A two-helix minibinder against a transcription elongation factor

The target is a Bacteroidota transcription elongation factor, or possibly one domain of it: MDKLKLKDTLIALEKHHIDEAEMKYDDFLLGNLLDKTDVIDDDDQSHHRQSIEISDQLEEQAHVHLEHFKTIQNISFTAKTVVEPGAVVSVNGRCMVIAVSKPVFTIDGRKFIGISTNAPIYKELAGKKAGESFVFNGNNFKIETVY

The starting binder has 76 residues: NNEITQFLLEILRSARRKVRKLTQKLIQKIRKARKKNGKDRKKIRKKLIKKVKRILQLFRFFTKFILKIIVEINKQ

The site is mostly helical. The target's acidic D19, E22, D26, E59 and E67 lie between two nonpolar patches, one formed by L29, L30, L33 and L34, the other by I18, L66 and F69. Both binder helices contact this surface. Every structure and outcome here is computed, and none comes from an assay. Swaps always name binder residues.

The first trial makes R13Y+L56Q. On the first helix, R13 forms a salt bridge with target E67; on the second, L56 lies against target D26, L29 and L30. This variant's predicted binding is stronger than that of the starting design. Y13 hydrogen-bonds to target E67 and rests on H63 and L66, while Q56 hydrogen-bonds to target D26 and still touches L30. Both new side chains seem suited to borders between polar and nonpolar surface, though their contributions cannot be separated. Both are carried forward.

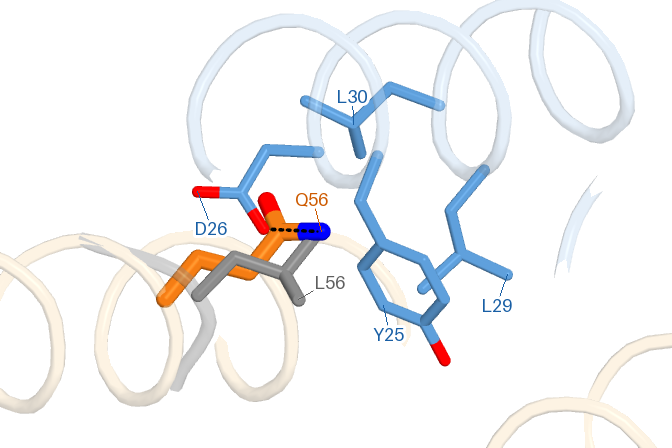
L56Q beside target Y25, D26, L29 and L30, with the old side chain gray, the new one orange and target residues blue. Dashes in these pictures mark polar contacts in a single prediction; the text follows the consensus of the predictions, so the two can differ.

In R16I+V52L, the outgoing R16 bridges target E22 and E59 and touches L66, while V52 only grazes target L29 and L30. Carrying these swaps, the binder is predicted to bind far worse than the best design so far. It cannot be placed reliably. The likely cause is that isoleucine cannot pair with the glutamates, although the larger L52 may contribute.

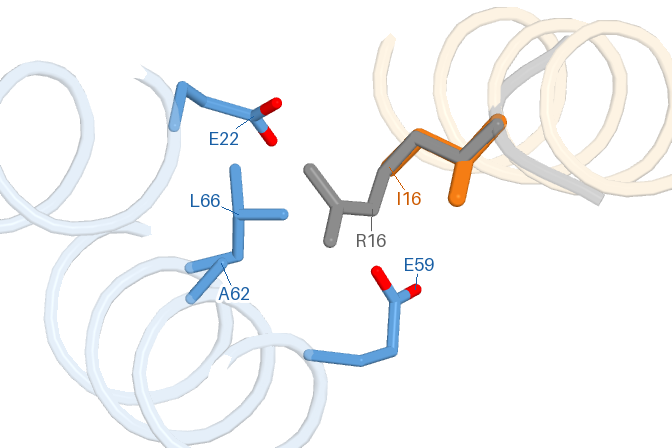
R16I superimposed on the earlier pose, near target E22, E59, A62 and L66.

K32Q+K35A replaces first-helix lysines: K32 has no lasting contact, and K35 brushes target I40. If tested, the variant is expected to come out level with the best design so far. Neither new residue holds onto the target, which suggests both positions are peripheral. The swaps are not kept.

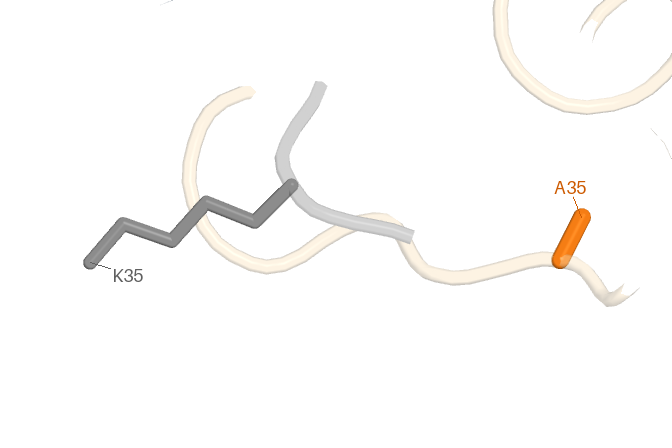
K35A, with the old binder overlaid on the new pose and no target residue close enough to draw.

K64H+V71I alters the second helix, where K64 forms a salt bridge with target D19 and V71 rests on target F69. Computed binding is weaker than that of the best design so far. H64 hydrogen-bonds to D19, I71 additionally reaches target I11, and binder N74 loses its hydrogen bond to target Q73. A mostly neutral histidine may be a poorer partner for aspartate than lysine is.

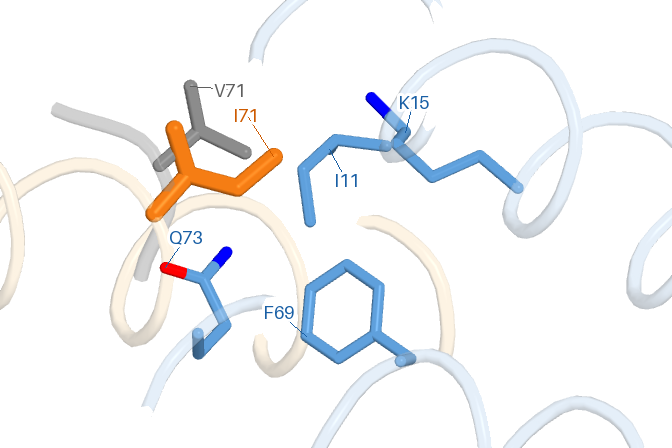
V71I among target I11, K15, F69 and Q73.

R16E+R20E reverses the charge of two arginines that both pair with target E22 and E59; R20 also lies on target Y25. The binder is predicted to bind far worse, and no dependable pose emerges. The new glutamates would face the target's own, so repulsion is the probable explanation.

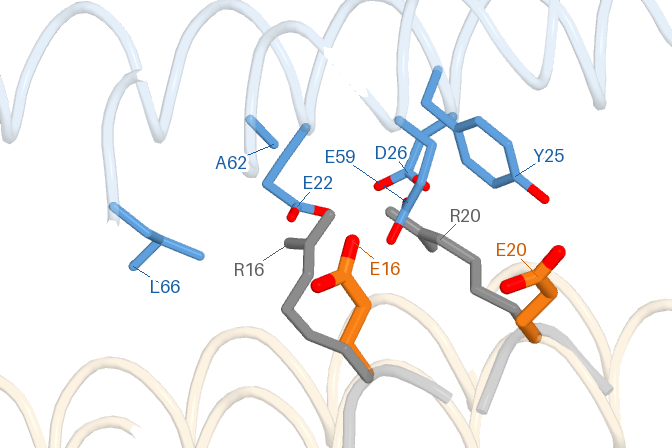
R16E+R20E superimposed on the earlier pose, near target E22, Y25, D26, E59, A62 and L66.

L12Y+Q56W enlarges L12, which skims target L66, and Q56, which hydrogen-bonds to target D26 and touches L30. The pair is expected to fall far behind the best design so far. Y12 hydrogen-bonds to target E22, and W56 leans on target Y25 and D26 without the glutamine's hydrogen bond. Binder R20 loses target E22 and Y25, and binder Y13 its bond to target E67. The bulky rings may disturb the surrounding polar network.

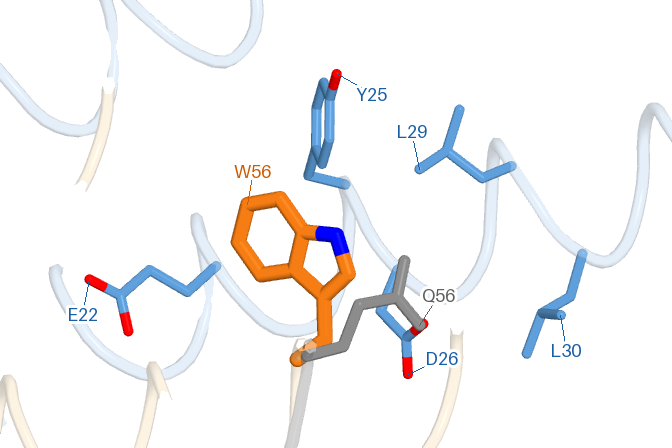
Q56W beside target E22, Y25, D26, L29 and L30.

R20H+R60M removes R20, the partner of target E22 and E59, and R60, which bridges target D26 and lies along E22 and M23. Predicted binding is much weaker. H20 hydrogen-bonds to target Y25 and D56, M60 touches only E22, and binder Q56 loses its bond to target D26. Neutral contacts apparently cannot replace salt bridges on this acidic stretch.

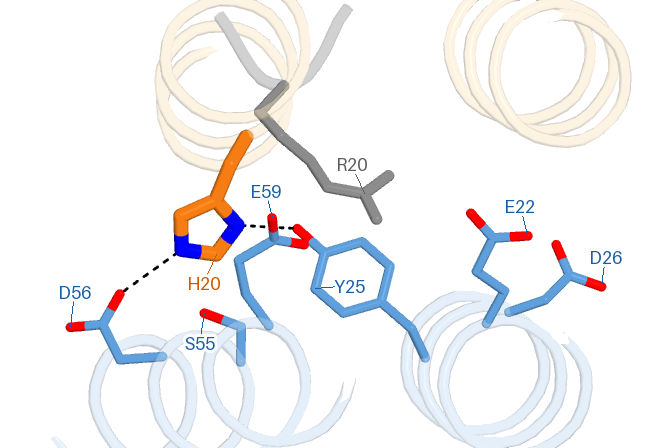
R20H among target E22, Y25, D26, S55, D56 and E59.

K35A+K53A trims K35, at the edge of target I40, and K53, which rests on target L30. In the model, this binder binds like the best design so far. A35 has no steady contact and A53 still touches L30, so the lysine's length and charge seem dispensable. Neither swap is retained.

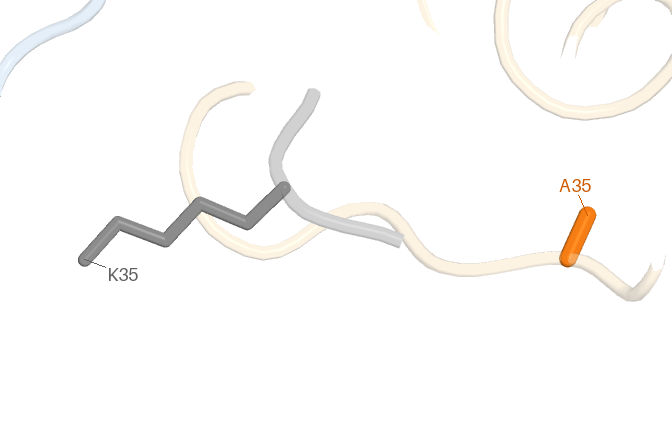
K35A, shown by laying the old binder onto the new pose, with no target residue near enough to draw.

K53A+F59L again shortens the lysine on target L30 and replaces F59, which barely reaches target E22. The variant should come out about level, by prediction, and is set aside. A53 now only grazes L30, and L59 has no steady contact. Binder R20 and Q56 lose their bonds to target E22 and D26, perhaps offset by new packing on target L29, L33 and L66.

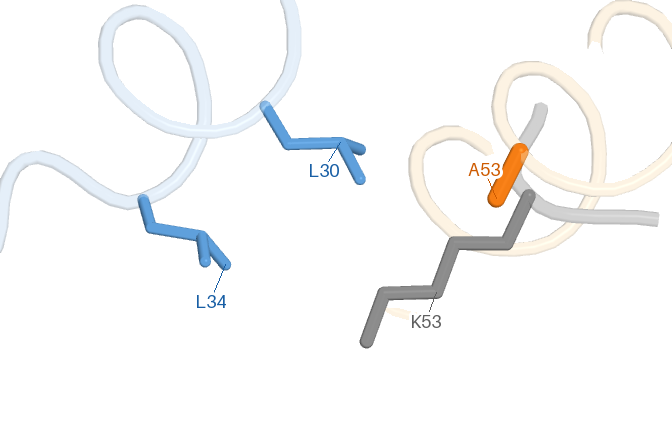
K53A beside target L30 and L34.

R31F+N74S changes R31, lightly touching target H48, and binder N74, which hydrogen-bonds to target Q73. Modelled binding is weaker than that of the best design so far. F31 settles against target T37 and H48, but S74 scarcely reaches Q73. Serine may be too short to keep the bond, although either swap could be responsible.

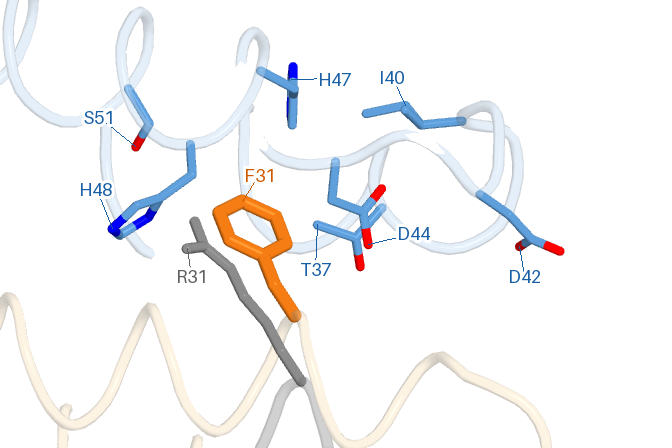
R31F near target T37, I40, D42, D44, H47, H48 and S51.

In L9M+K68D, the original L9 rests on target K70, and K68 has no steady partner. With these swaps, the binder is predicted to bind better than the best design so far. M9 spreads across target L66, F69 and K70, and D68 forms a salt bridge with target K15, though binder Q6 loses its hydrogen bond to K70. Methionine's flexible reach and the newly matched charge may both help. Both swaps are carried forward.

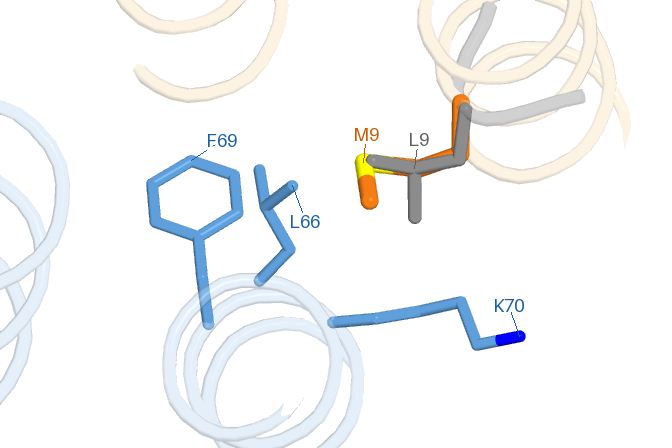
L9M against target L66, F69 and K70.

R45L+I70V replaces R45, which has no regular contact, and I70, which lies on target F69 and Q73. The expected result is a tie with the best design so far. L45 remains unengaged and V70 keeps the same partners, so the smaller branched side chain appears sufficient. The pair is not adopted.

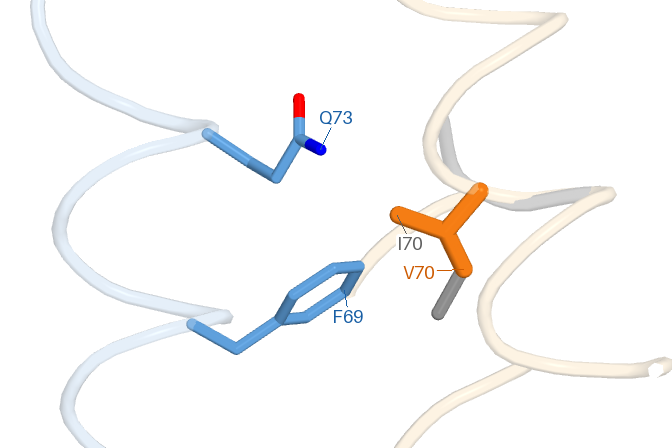
I70V beside target F69 and Q73.

Q6E+I49V alters Q6, now just brushing target K70, and I49, which sits on target L34. Computed binding is on par with the best design so far, which stays unchanged. E6 forms a salt bridge with K70, while V49 leaves L34 and only grazes target L30. A gain and a loss may cancel, or both may be small.

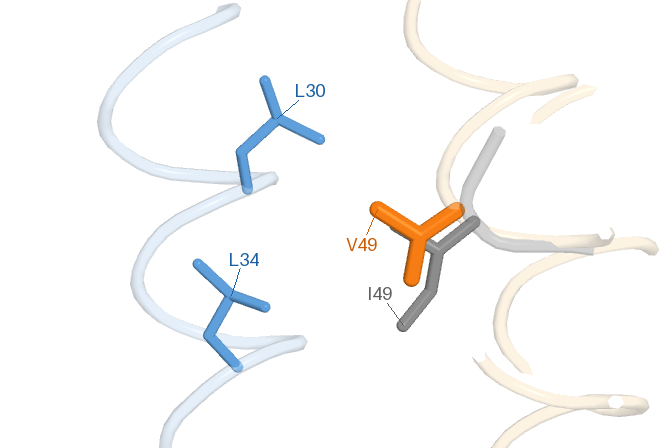
I49V near target L30 and L34.

R31G+L67G strips the side chains from R31, faintly touching target D42 and H48, and L67, nestled against target I18, L66 and F69. The binder is predicted to bind far worse, with its position left uncertain. Losing the leucine probably leaves that nonpolar patch uncovered, and glycine may also loosen either helix.

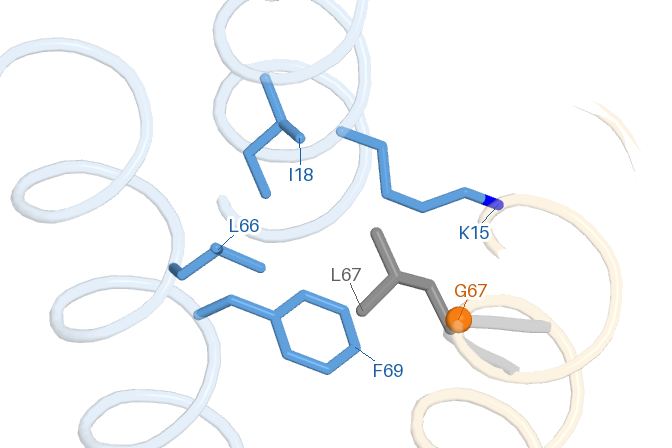
L67G superimposed on the earlier pose, near target K15, I18, L66 and F69.

Q6L+R60E replaces Q6, at the fringe of target K70, and R60, the salt-bridge partner of target D26. This variant is expected to land far behind the best design so far, and the model finds no convincing placement. E60 would face target E22 and D26, making repulsion a likelier cause than the change at position 6.

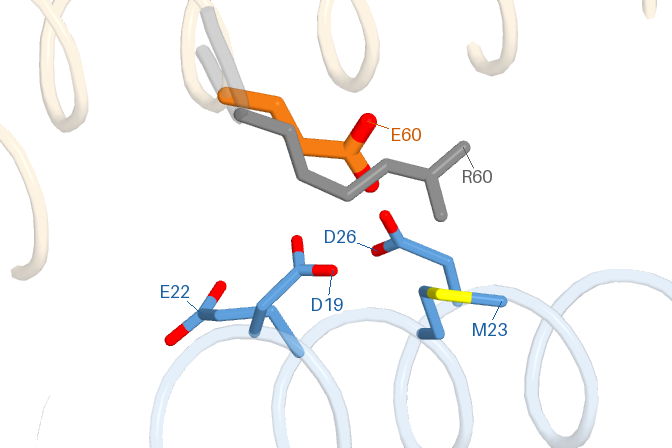
R60E superimposed on the earlier pose, near target D19, E22, M23 and D26.

M9H+I27M changes M9, spanning target L66, F69 and K70, and I27, which lies on target L29 and L33. Predicted binding is weaker than that of the best design so far. M27 keeps its partners, but H9 loses L66, and binder Y13 slips off target H63. Histidine may cover the nonpolar patch less well than methionine.

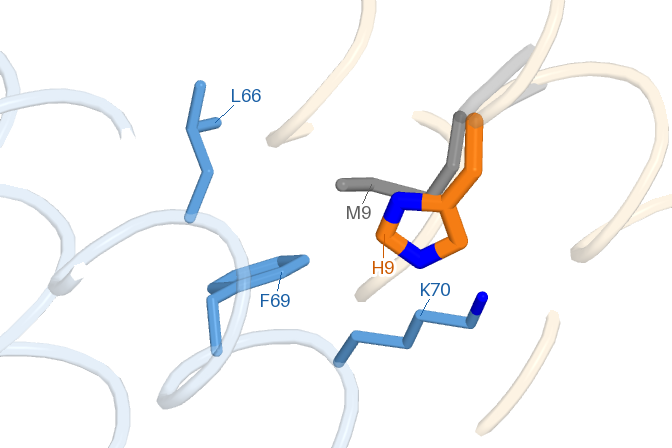
M9H beside target L66, F69 and K70.

The best design overall carries L9M+R13Y+L56Q+K68D and is predicted to bind better than the start, with a confidently modelled interface: NNEITQFLMEILYSARRKVRKLTQKLIQKIRKARKKNGKDRKKIRKKLIKKVKRIQQLFRFFTKFILDIIVEINKQ

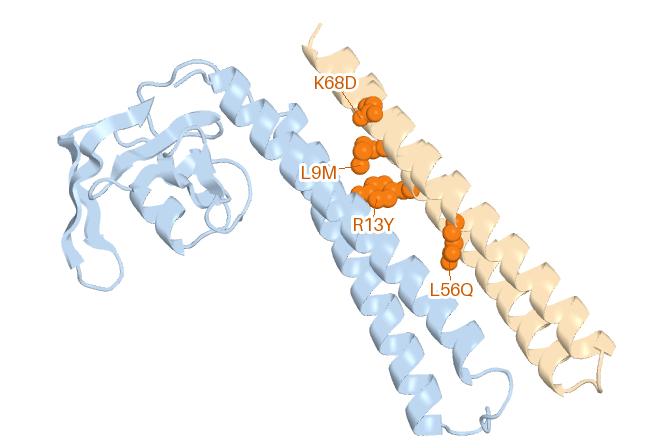
The final complex, with the target pale blue, the binder pale orange and side chains that differ from the start as orange spheres.

Because swaps came in pairs, preferences at single positions are inferences. The predictions favor long, positive side chains over the target's acidic middle: binder R16 and R20 for E22 and E59, R60 for D26, and K64 for D19. An acid suits binder position 68, opposite target K15. They also favor nonpolar cover on either side, with binder M9, L67, I70 and V71 around target F69, and binder I27 and I30 on target L33. At the borders, binder Y13, Q56 and N74 combine packing with hydrogen bonds. Binder positions 32, 35, 45, 53 and 59 appear tolerant of the swaps tried. The changes to avoid, on these predictions, are neutral or acidic replacements for the central arginines, bulky rings at 12 and 56 together, and glycines at 31 and 67, especially the loss of the leucine.